# Editing a nanobody against a Roadblock/LAMTOR2 domain-containing protein

The target was a Roadblock/LAMTOR2 domain-containing protein, or possibly one domain of it: MAKGLEETLDDLQEIEGVEACILYRIDGVPITLRARGYQEHLLETMFWLEKQIKQVLGEMNKEGLTETIFYFRSNRILMAPSSRSTVLVTITDAEANQQLTSLETLRASKIIGECVT

The starting nanobody, numbered sequentially rather than by an antibody scheme, was: EVQLVESGGGVVQPGGSLRLSCAASGFGYIINPMYWYRQAAGIERELIARITRDGTAGYVDSVKGRFTISRDNSENTMYLQMNSLRAEDTGLYYCAAIAESIRTGRSYLYWGQGTLVTVSS

A model of the two together, with the target as the first chain:
Amino acid sequence: MAKGLEETLDDLQEIEGVEACILYRIDGVPITLRARGYQEHLLETMFWLEKQIKQVLGEMNKEGLTETIFYFRSNRILMAPSSRSTVLVTITDAEANQQLTSLETLRASKIIGECVT
Amino acid sequence: EVQLVESGGGVVQPGGSLRLSCAASGFGYIINPMYWYRQAAGIERELIARITRDGTAGYVDSVKGRFTISRDNSENTMYLQMNSLRAEDTGLYYCAAIAESIRTGRSYLYWGQGTLVTVSS
Repeated sequence: MAKGLEETLDDLQEIEGVEACILYRIDGVPITLRARGYQEHLLETMFWLEKQIKQVLGEMNKEGLTETIFYFRSNRILMAPSSRSTVLVTITDAEANQQLTSLETLRASKIIGECVT
Repeated sequence: EVQLVESGGGVVQPGGSLRLSCAASGFGYIINPMYWYRQAAGIERELIARITRDGTAGYVDSVKGRFTISRDNSENTMYLQMNSLRAEDTGLYYCAAIAESIRTGRSYLYWGQGTLVTVSS
């Protein structure tokens, strides 16, 4: 059986250093999320993400964009288009293995794209 | 396991008021925070207000001073008091909430089906 959307998010969230993963519509509306009792700033981050998704991904386009990474002092935010209409966001602490979390975010985005198509 | 049900939408004249409710059900979950979103015709859904379990509220600029979000933790019900309503407030109003499973410590996002608010003269 193909791995479902929820199992995919569960697996991604289990990776060390991954604090949350959020599936968004390309217009910035969240579809679903997983978090580890995530801290209060998740709300502010989600406000910010809605704006970035609309501006960055709505026009910059899914045809060539594979991943965008924002580096903050204490966190990283990875954004990967998962379909024509969705984007997967992974939030990690700054000490997470960047290569692993990027690879697993891209793998998850591909799986999710197959689920939502 | 968590369900969100909105109510209180309707038709009102400019300058009028409405009070929306969102009841959250779900044994074994902590509901925190809760959100109101709205979607006007031709416009994408937008967050308008949020409230944490301790009562801390936040608003977007377009509704600040006119809308008041509140919650009753004993009933897991959130409210949106909307005053001085304008034509641009017309839209479908959605409740959303993050729920943490007490058993597993994992958090999930839940959505309601929306309640329609129409402001017209």

All structures and outcomes here were computed, and none came from a measurement.

## S107→D

The CDR3 edit S107→D ranked lower than the starting design, which remained the incumbent, the best design so far. Serine had packed against target A35, a strand residue, and the two shared a backbone hydrogen bond. Aspartate kept both interactions, added packing on target G37 and hydrogen-bonded to the backbone of target Y38. The extra contacts did not account for the loss, though the cost of partly burying a carboxylate might have.

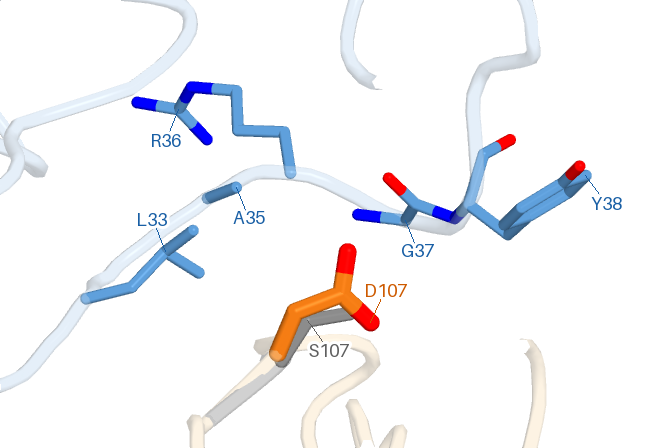
S107→D, with the old side chain in gray, the new one in orange and target L33, A35, R36, G37 and Y38 in blue. Here and below, any dashes link polar atoms that lie close in one sampled model; the discussion ignores those that don't recur across predictions.

## S107→H

With S107→H, predicted binding was weaker, and the edit was dropped. Histidine preserved the backbone bond and packing with target A35 and also reached target Q39. Since an acid and a mostly neutral ring had both fared poorly, size may have mattered more than charge where the two backbones met.

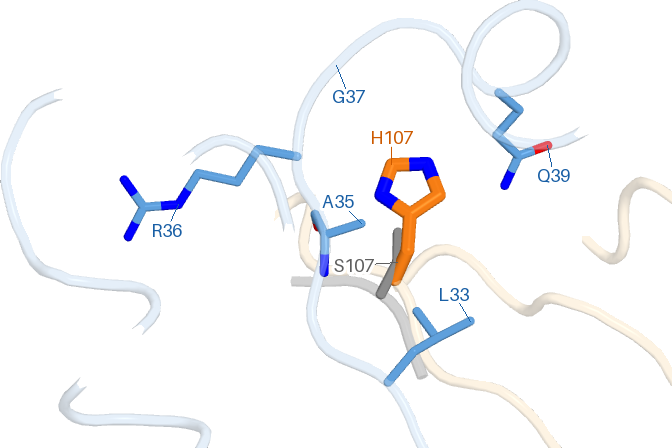
S107→H beside target L33, A35, R36, G37 and Q39.

## T52→I

In CDR2, T52→I was predicted to be harmless but no improvement, so threonine stayed. Both side chains only grazed L43 on a target helix. A more hydrophobic residue generally pays off when it buries more surface, and isoleucine apparently sat too far out to do so.

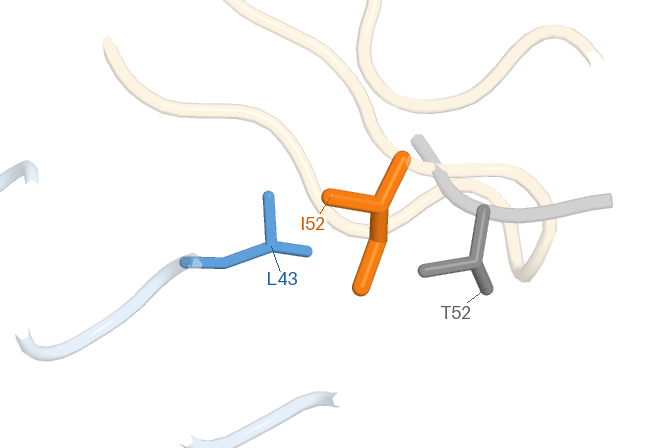
T52→I near target L43.

## G58→Y

The CDR2 edit G58→Y outperformed the starting design in silico and became the incumbent. Neither glycine nor tyrosine held a steady contact with the target. The gain appeared elsewhere, as a backbone hydrogen bond between binder N32 in CDR1 and target Q39. The benefit was therefore probably indirect: replacing a flexible glycine may have steadied CDR2 or altered how the nanobody sat.

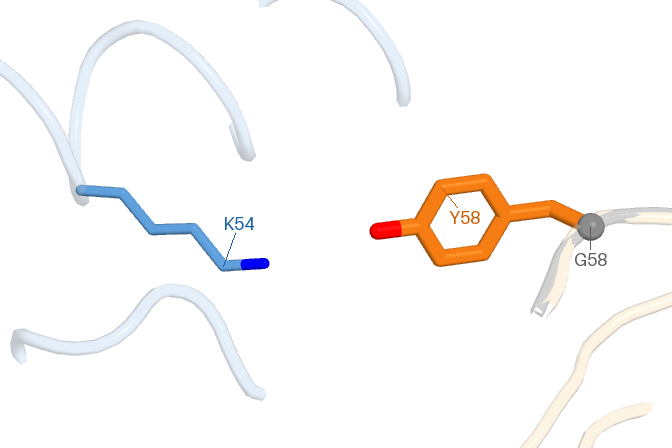
G58→Y with target K54, the old binder laid onto the new pose.

## I30→T and Y58→N

Together, I30→T and Y58→N ranked about level with the incumbent and were not adopted. In CDR1, threonine brushed target Q39 just as isoleucine had, while position 58 still lacked a steady partner. A backbone hydrogen bond between binder R45 and target R25 disappeared. The tie suggested that position 58 did not need an aromatic ring specifically, although the two edits could have offset each other.

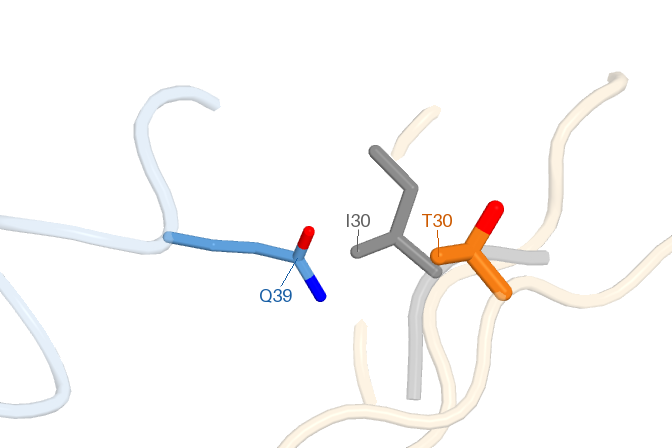
I30→T next to target Q39.

## G105→Y and S107→W

The CDR3 pair G105→Y and S107→W was predicted to be harmful and was discarded. Glycine had lain lightly against target A35, R36 and G37, whereas tyrosine found no lasting contact. Tryptophan retained the backbone bond to target A35 and spread its packing over A35, G37 and Y38.

In CDR1, binder I30 gained packing on target Y38, but binder N32 lost its bond to target Q39. The result fitted a preference for a small residue at 107, though the blame could not be divided between the edits.

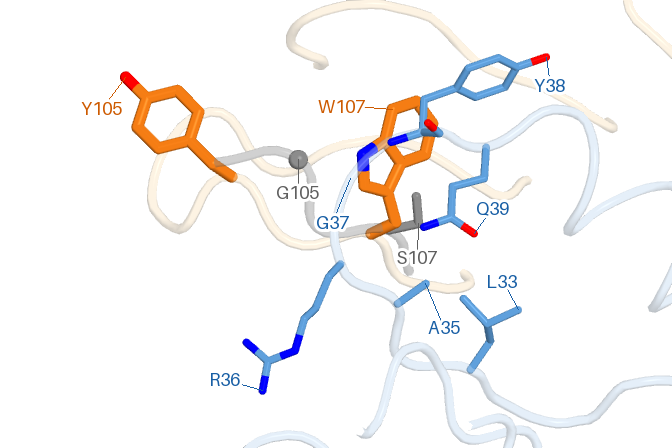
S107→W and G105→Y with target L33 and the stretch from A35 to Q39.

## L109→V

L109→V, late in CDR3, ranked far lower than the incumbent and was rejected. Leucine had packed against P30 in a target loop. The variant could not be placed on the target with confidence, so its contacts were unknown. Valine is shorter and branches nearer the backbone, which suggested that this hydrophobic contact depended on leucine's reach and shape.

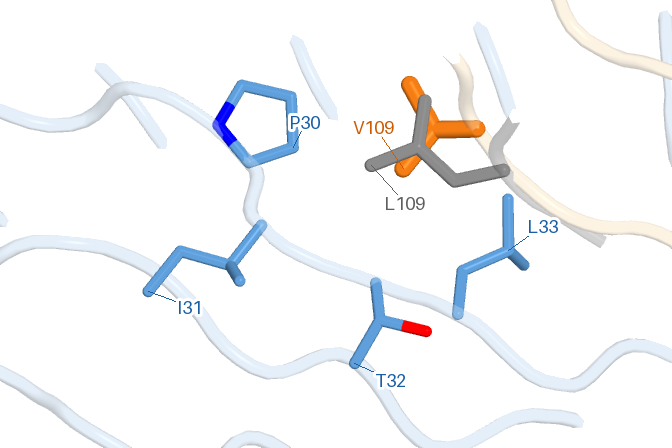
L109→V with target P30, I31, T32 and L33.

## Y108→T

Predicted binding was much weaker with Y108→T, so this CDR3 tyrosine stayed. It had packed against R34 on the target strand, while threonine only skimmed target L33 and R34. An aromatic ring offers a broad face to arginine's long chain and flat guanidinium group. Threonine suits an extended backbone, but it was probably too short to replace that surface.

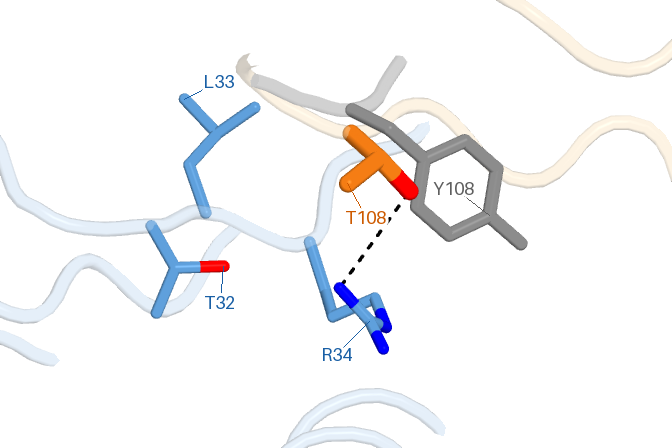
Y108→T opposite target T32, L33 and R34.

## I31→S

The CDR1 edit I31→S was predicted to be severely damaging and was not kept. Isoleucine had made no steady target contact, whereas serine formed a backbone hydrogen bond with target Y38 in a shifted pose. Binder Y35 gained packing on target L43, binder R106 formed a salt bridge with target D10 and moved clear of target R36, and binder S107 bonded to the backbone of target G37. The bond between binder N32 and target Q39 was lost.

These mostly favorable-looking changes did not explain so large a drop. One possibility was that isoleucine supported the shape of CDR1 from within the nanobody.

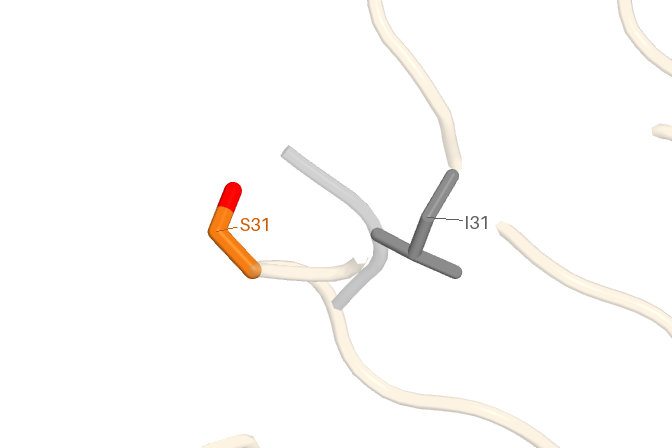
I31→S with the old binder laid onto the new pose and no target residue near enough to draw.

## I98→D

I98→D, near the start of CDR3, underperformed in silico by a wide margin and was set aside. Isoleucine had packed on M46 in a target helix and made a backbone hydrogen bond with target Q39. No reliable pose emerged for the aspartate variant. A plausible reading was that the edit removed hydrophobic packing and put a charge where water could not easily solvate it.

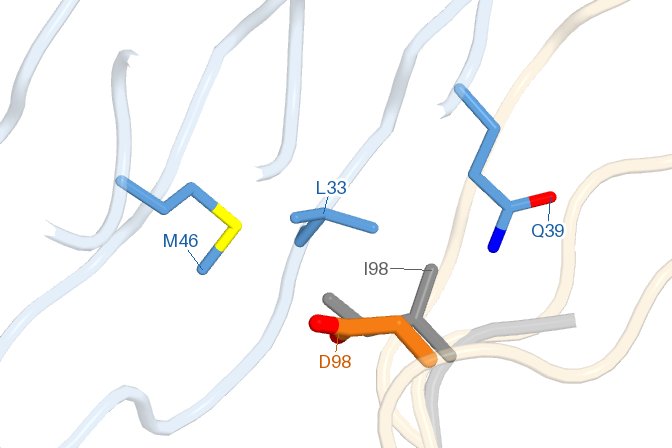
I98→D with target L33, Q39 and M46, the variant laid onto the earlier design's pose.

## Y108→R

Y108→R was predicted to be tolerated, without displacing the incumbent. Like tyrosine, arginine packed on target R34. It also formed a salt bridge with target D10, perhaps offset by bringing its positive charge close to that of R34. Read alongside the threonine variant, this suggested that position 108 needed a side chain long enough to lie against target R34, aromatic or otherwise.

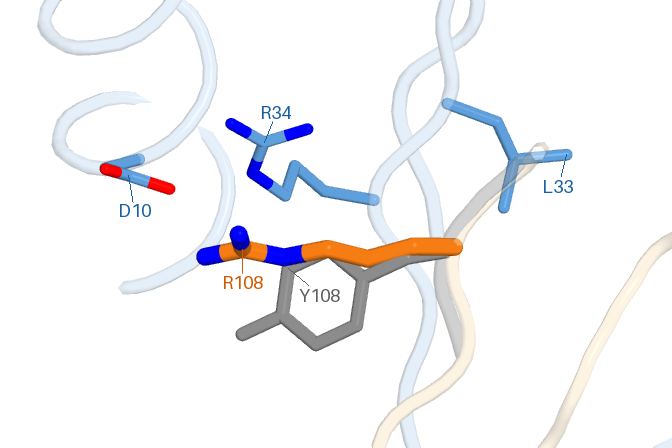
Y108→R among target D10, L33 and R34.

## G105→N and R106→A

Combining G105→N with R106→A in CDR3 gave weaker predicted binding, and neither was carried forward. Asparagine made a backbone-to-backbone hydrogen bond with target G37, which glycine had only brushed in the incumbent. Alanine gave up arginine's salt bridge with target E14, along with its like-charge approach to target R36, and made only faint contact with target A35 and R36. Losing the bridge or losing glycine's flexibility could have been responsible.

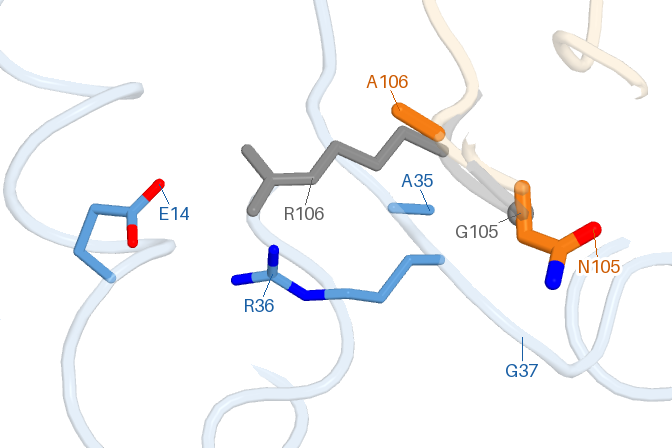
R106→A and G105→N with target E14, A35, R36 and G37.

## E100→D and G105→Q

The variant carrying E100→D and G105→Q, both in CDR3, ranked lower and was dropped. Glutamate had lightly touched target G37 and Q39, and the shorter aspartate reached only Q39. Glutamine kept glycine's marginal contacts with target A35, R36 and G37. Such small differences left the loss unexplained, although either edit might have changed the loop's preferred shape.

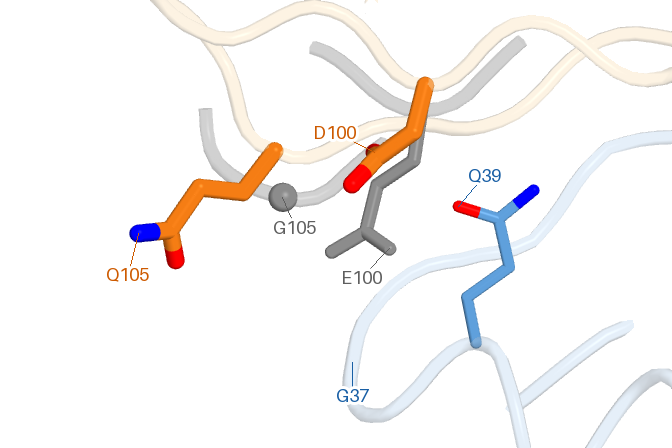
G105→Q and E100→D near target G37 and Q39.

## I30→H

Predicted binding was essentially unchanged by I30→H in CDR1, and the incumbent stood. Histidine packed on target Y38, where isoleucine had merely grazed target Q39. Binder N32 traded its bond to target Q39 for packing on target L43. Binder R106 left target R36 and gained a salt bridge with target D10, while binder S107 exchanged packing on target A35 for a bond to the backbone of target G37. The gains and losses apparently cancelled.

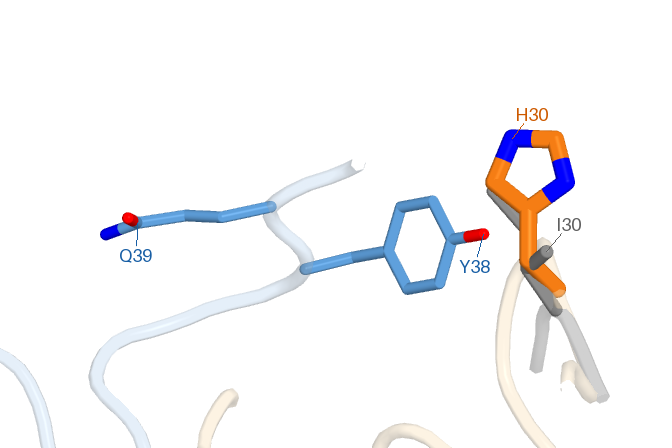
I30→H beside target Y38 and Q39.

## R50→A and G105→E

R50→A in CDR2 and G105→E in CDR3 were jointly predicted to be harmless, but brought no gain and were not retained. Arginine had packed on target F47 and formed a salt bridge with target E50. Alanine lost the bridge but packed on target L43 and F47, while glutamate at 105 only skimmed target A35 and R36.

Binder Y35 gained packing on target M46 as binder I98 lost it. In the framework, Y37 moved from target V29 to P30, and R45 swapped its bond to target R25 for packing on target V29. This redistributed packing may have compensated for the missing bridge.

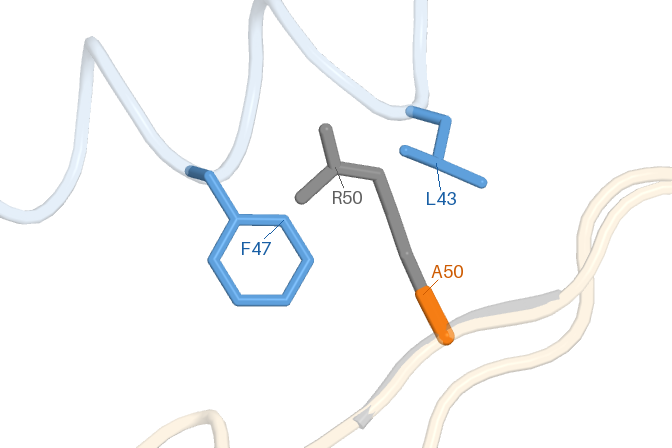
R50→A with target L43 and F47, the old binder laid onto the new pose.

## R50→K

R50→K underperformed the incumbent in silico, so arginine was kept. Lysine preserved the charge but lost the salt bridge with target E50 and scarcely reached target L43 and F47. Binder Y58 picked up packing on F47, and binder R45 lost its bond to target R25. Arginine and, in the paired variant, alanine had both packed on this hydrophobic helix. Lysine may have brought a charge near it with neither good packing nor a partner in return.

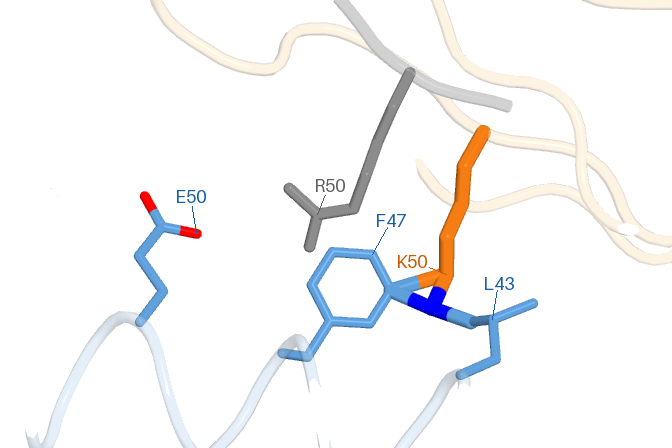
R50→K facing target L43, F47 and E50.

## N32→Q

The CDR1 edit N32→Q was predicted to be advantageous and joined G58→Y in the incumbent. Asparagine's backbone bond with target Q39 gave way to glutamine packing on Y38 in the target loop, and binder P33 also settled against that ring. Binder R50 moved its packing from target F47 to L43, while binder Y58 engaged F47. Binder R45 lost its bond to target R25, and binder S107 its packing on target A35.

Glutamine carries the same amide on a chain one methylene longer. That reach plausibly let CDR1 use the aromatic surface of target Y38.

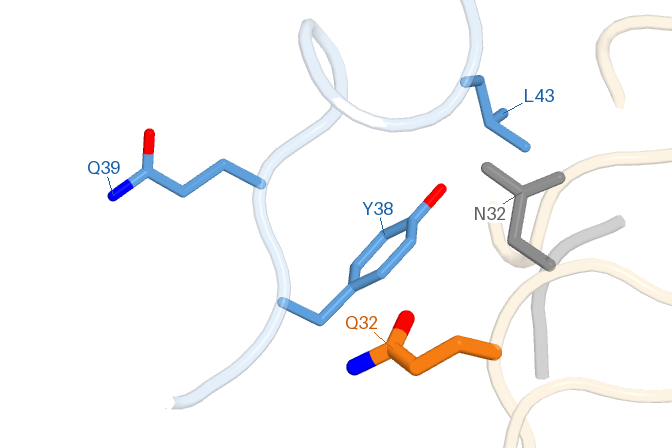
N32→Q with target Y38, Q39 and L43.

## Y35→F and R106→T

With Y35→F in CDR1 and R106→T in CDR3, predicted binding was stronger, and both entered the incumbent. Tyrosine had only brushed target L43 and M46, whereas phenylalanine packed on L43. Removing the hydroxyl may have suited that nonpolar surface.

Threonine lightly touched target R34 and A35, giving up the salt bridge with target E14 but also ending the like-charge approach to target R36. Neither edit was tried alone, so the credit belonged to the pair. The bridge was at least dispensable in this setting, which cautioned against blaming the earlier alanine variant on its loss alone.

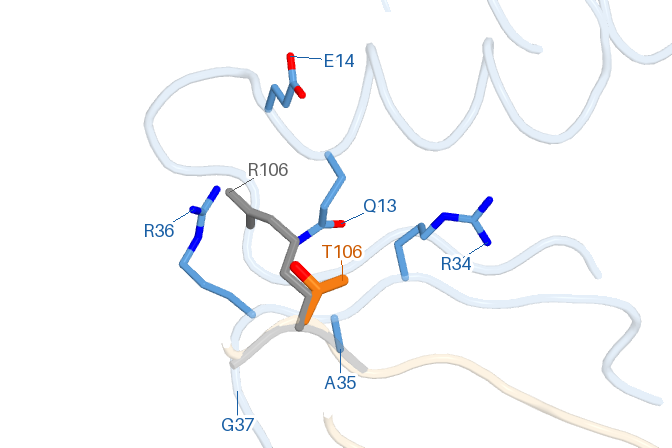
R106→T with target Q13, E14 and the stretch from R34 to G37.

## Y29→F and D54→G

Y29→F in CDR1 with D54→G in CDR2 ranked about the same as the incumbent, which was retained. Neither ring at position 29 made steady contact with the target. Aspartate had sat near the like charge of target E40, and glycine removed that pairing without adding a contact. Any repulsion there may have been mild, or its relief balanced by a looser loop.

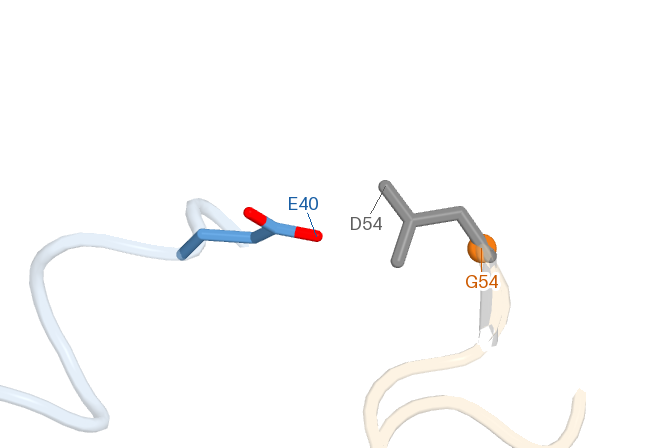
D54→G near target E40.

## The resulting design

The best design overall carried N32→Q, Y35→F, G58→Y and R106→T. It ranked far higher than the start, and its interface was predicted with confidence.

Its sequence was: EVQLVESGGGVVQPGGSLRLSCAASGFGYIIQPMFWYRQAAGIERELIARITRDGTAYYVDSVKGRFTISRDNSENTMYLQMNSLRAEDTGLYYCAAIAESIRTGTSYLYWGQGTLVTVSS

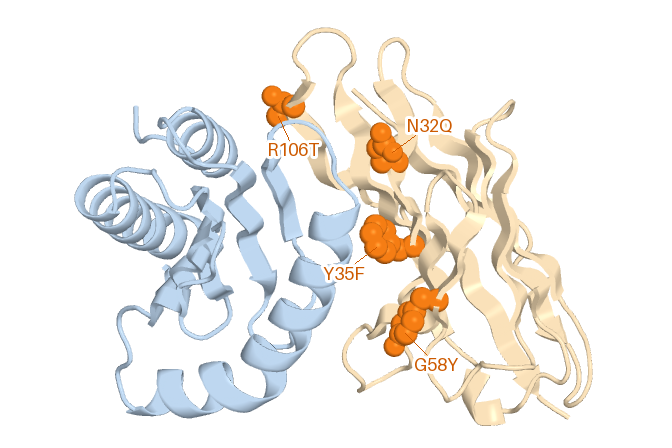
The whole final complex, with the target in pale blue, the binder in pale orange and the side chains that differ from the start as orange spheres.

## What the predictions favored against this target

The predictions favored a CDR3 running along the target strand and the loop after it, with binder S107 and G105 pairing backbones with target A35 and G37. Serine beat every larger residue tried at 107. Position 108 did best with a long or broad side chain against target R34. Binder L109 on target P30 and T32, and binder I98 on target M46, looked like key hydrophobic anchors. Framework Y37, R45 and W111 covered the target loop at V29 and P30, though they were never edited.

Across the rest of the interface, the preferred design packed on aromatic and aliphatic surfaces: binder Q32 and P33 on target Y38, binder P33 and F35 on target L43, and binder Y58 on target F47. A neutral threonine at 106 was favored in combination with F35.

The edits most clearly worth avoiding were valine at 109, threonine at 108, aspartate at 98 and serine at 31, even though I31 had no steady target contact. Lysine was a poor substitute for binder R50. Glycine remained the safest choice at 105, where replacements were tried only in pairs and never ranked higher. Overall, the predictions favored well-fitted packing around an uncrowded backbone pairing, and an extra salt bridge or hydrogen bond did not reliably improve a design.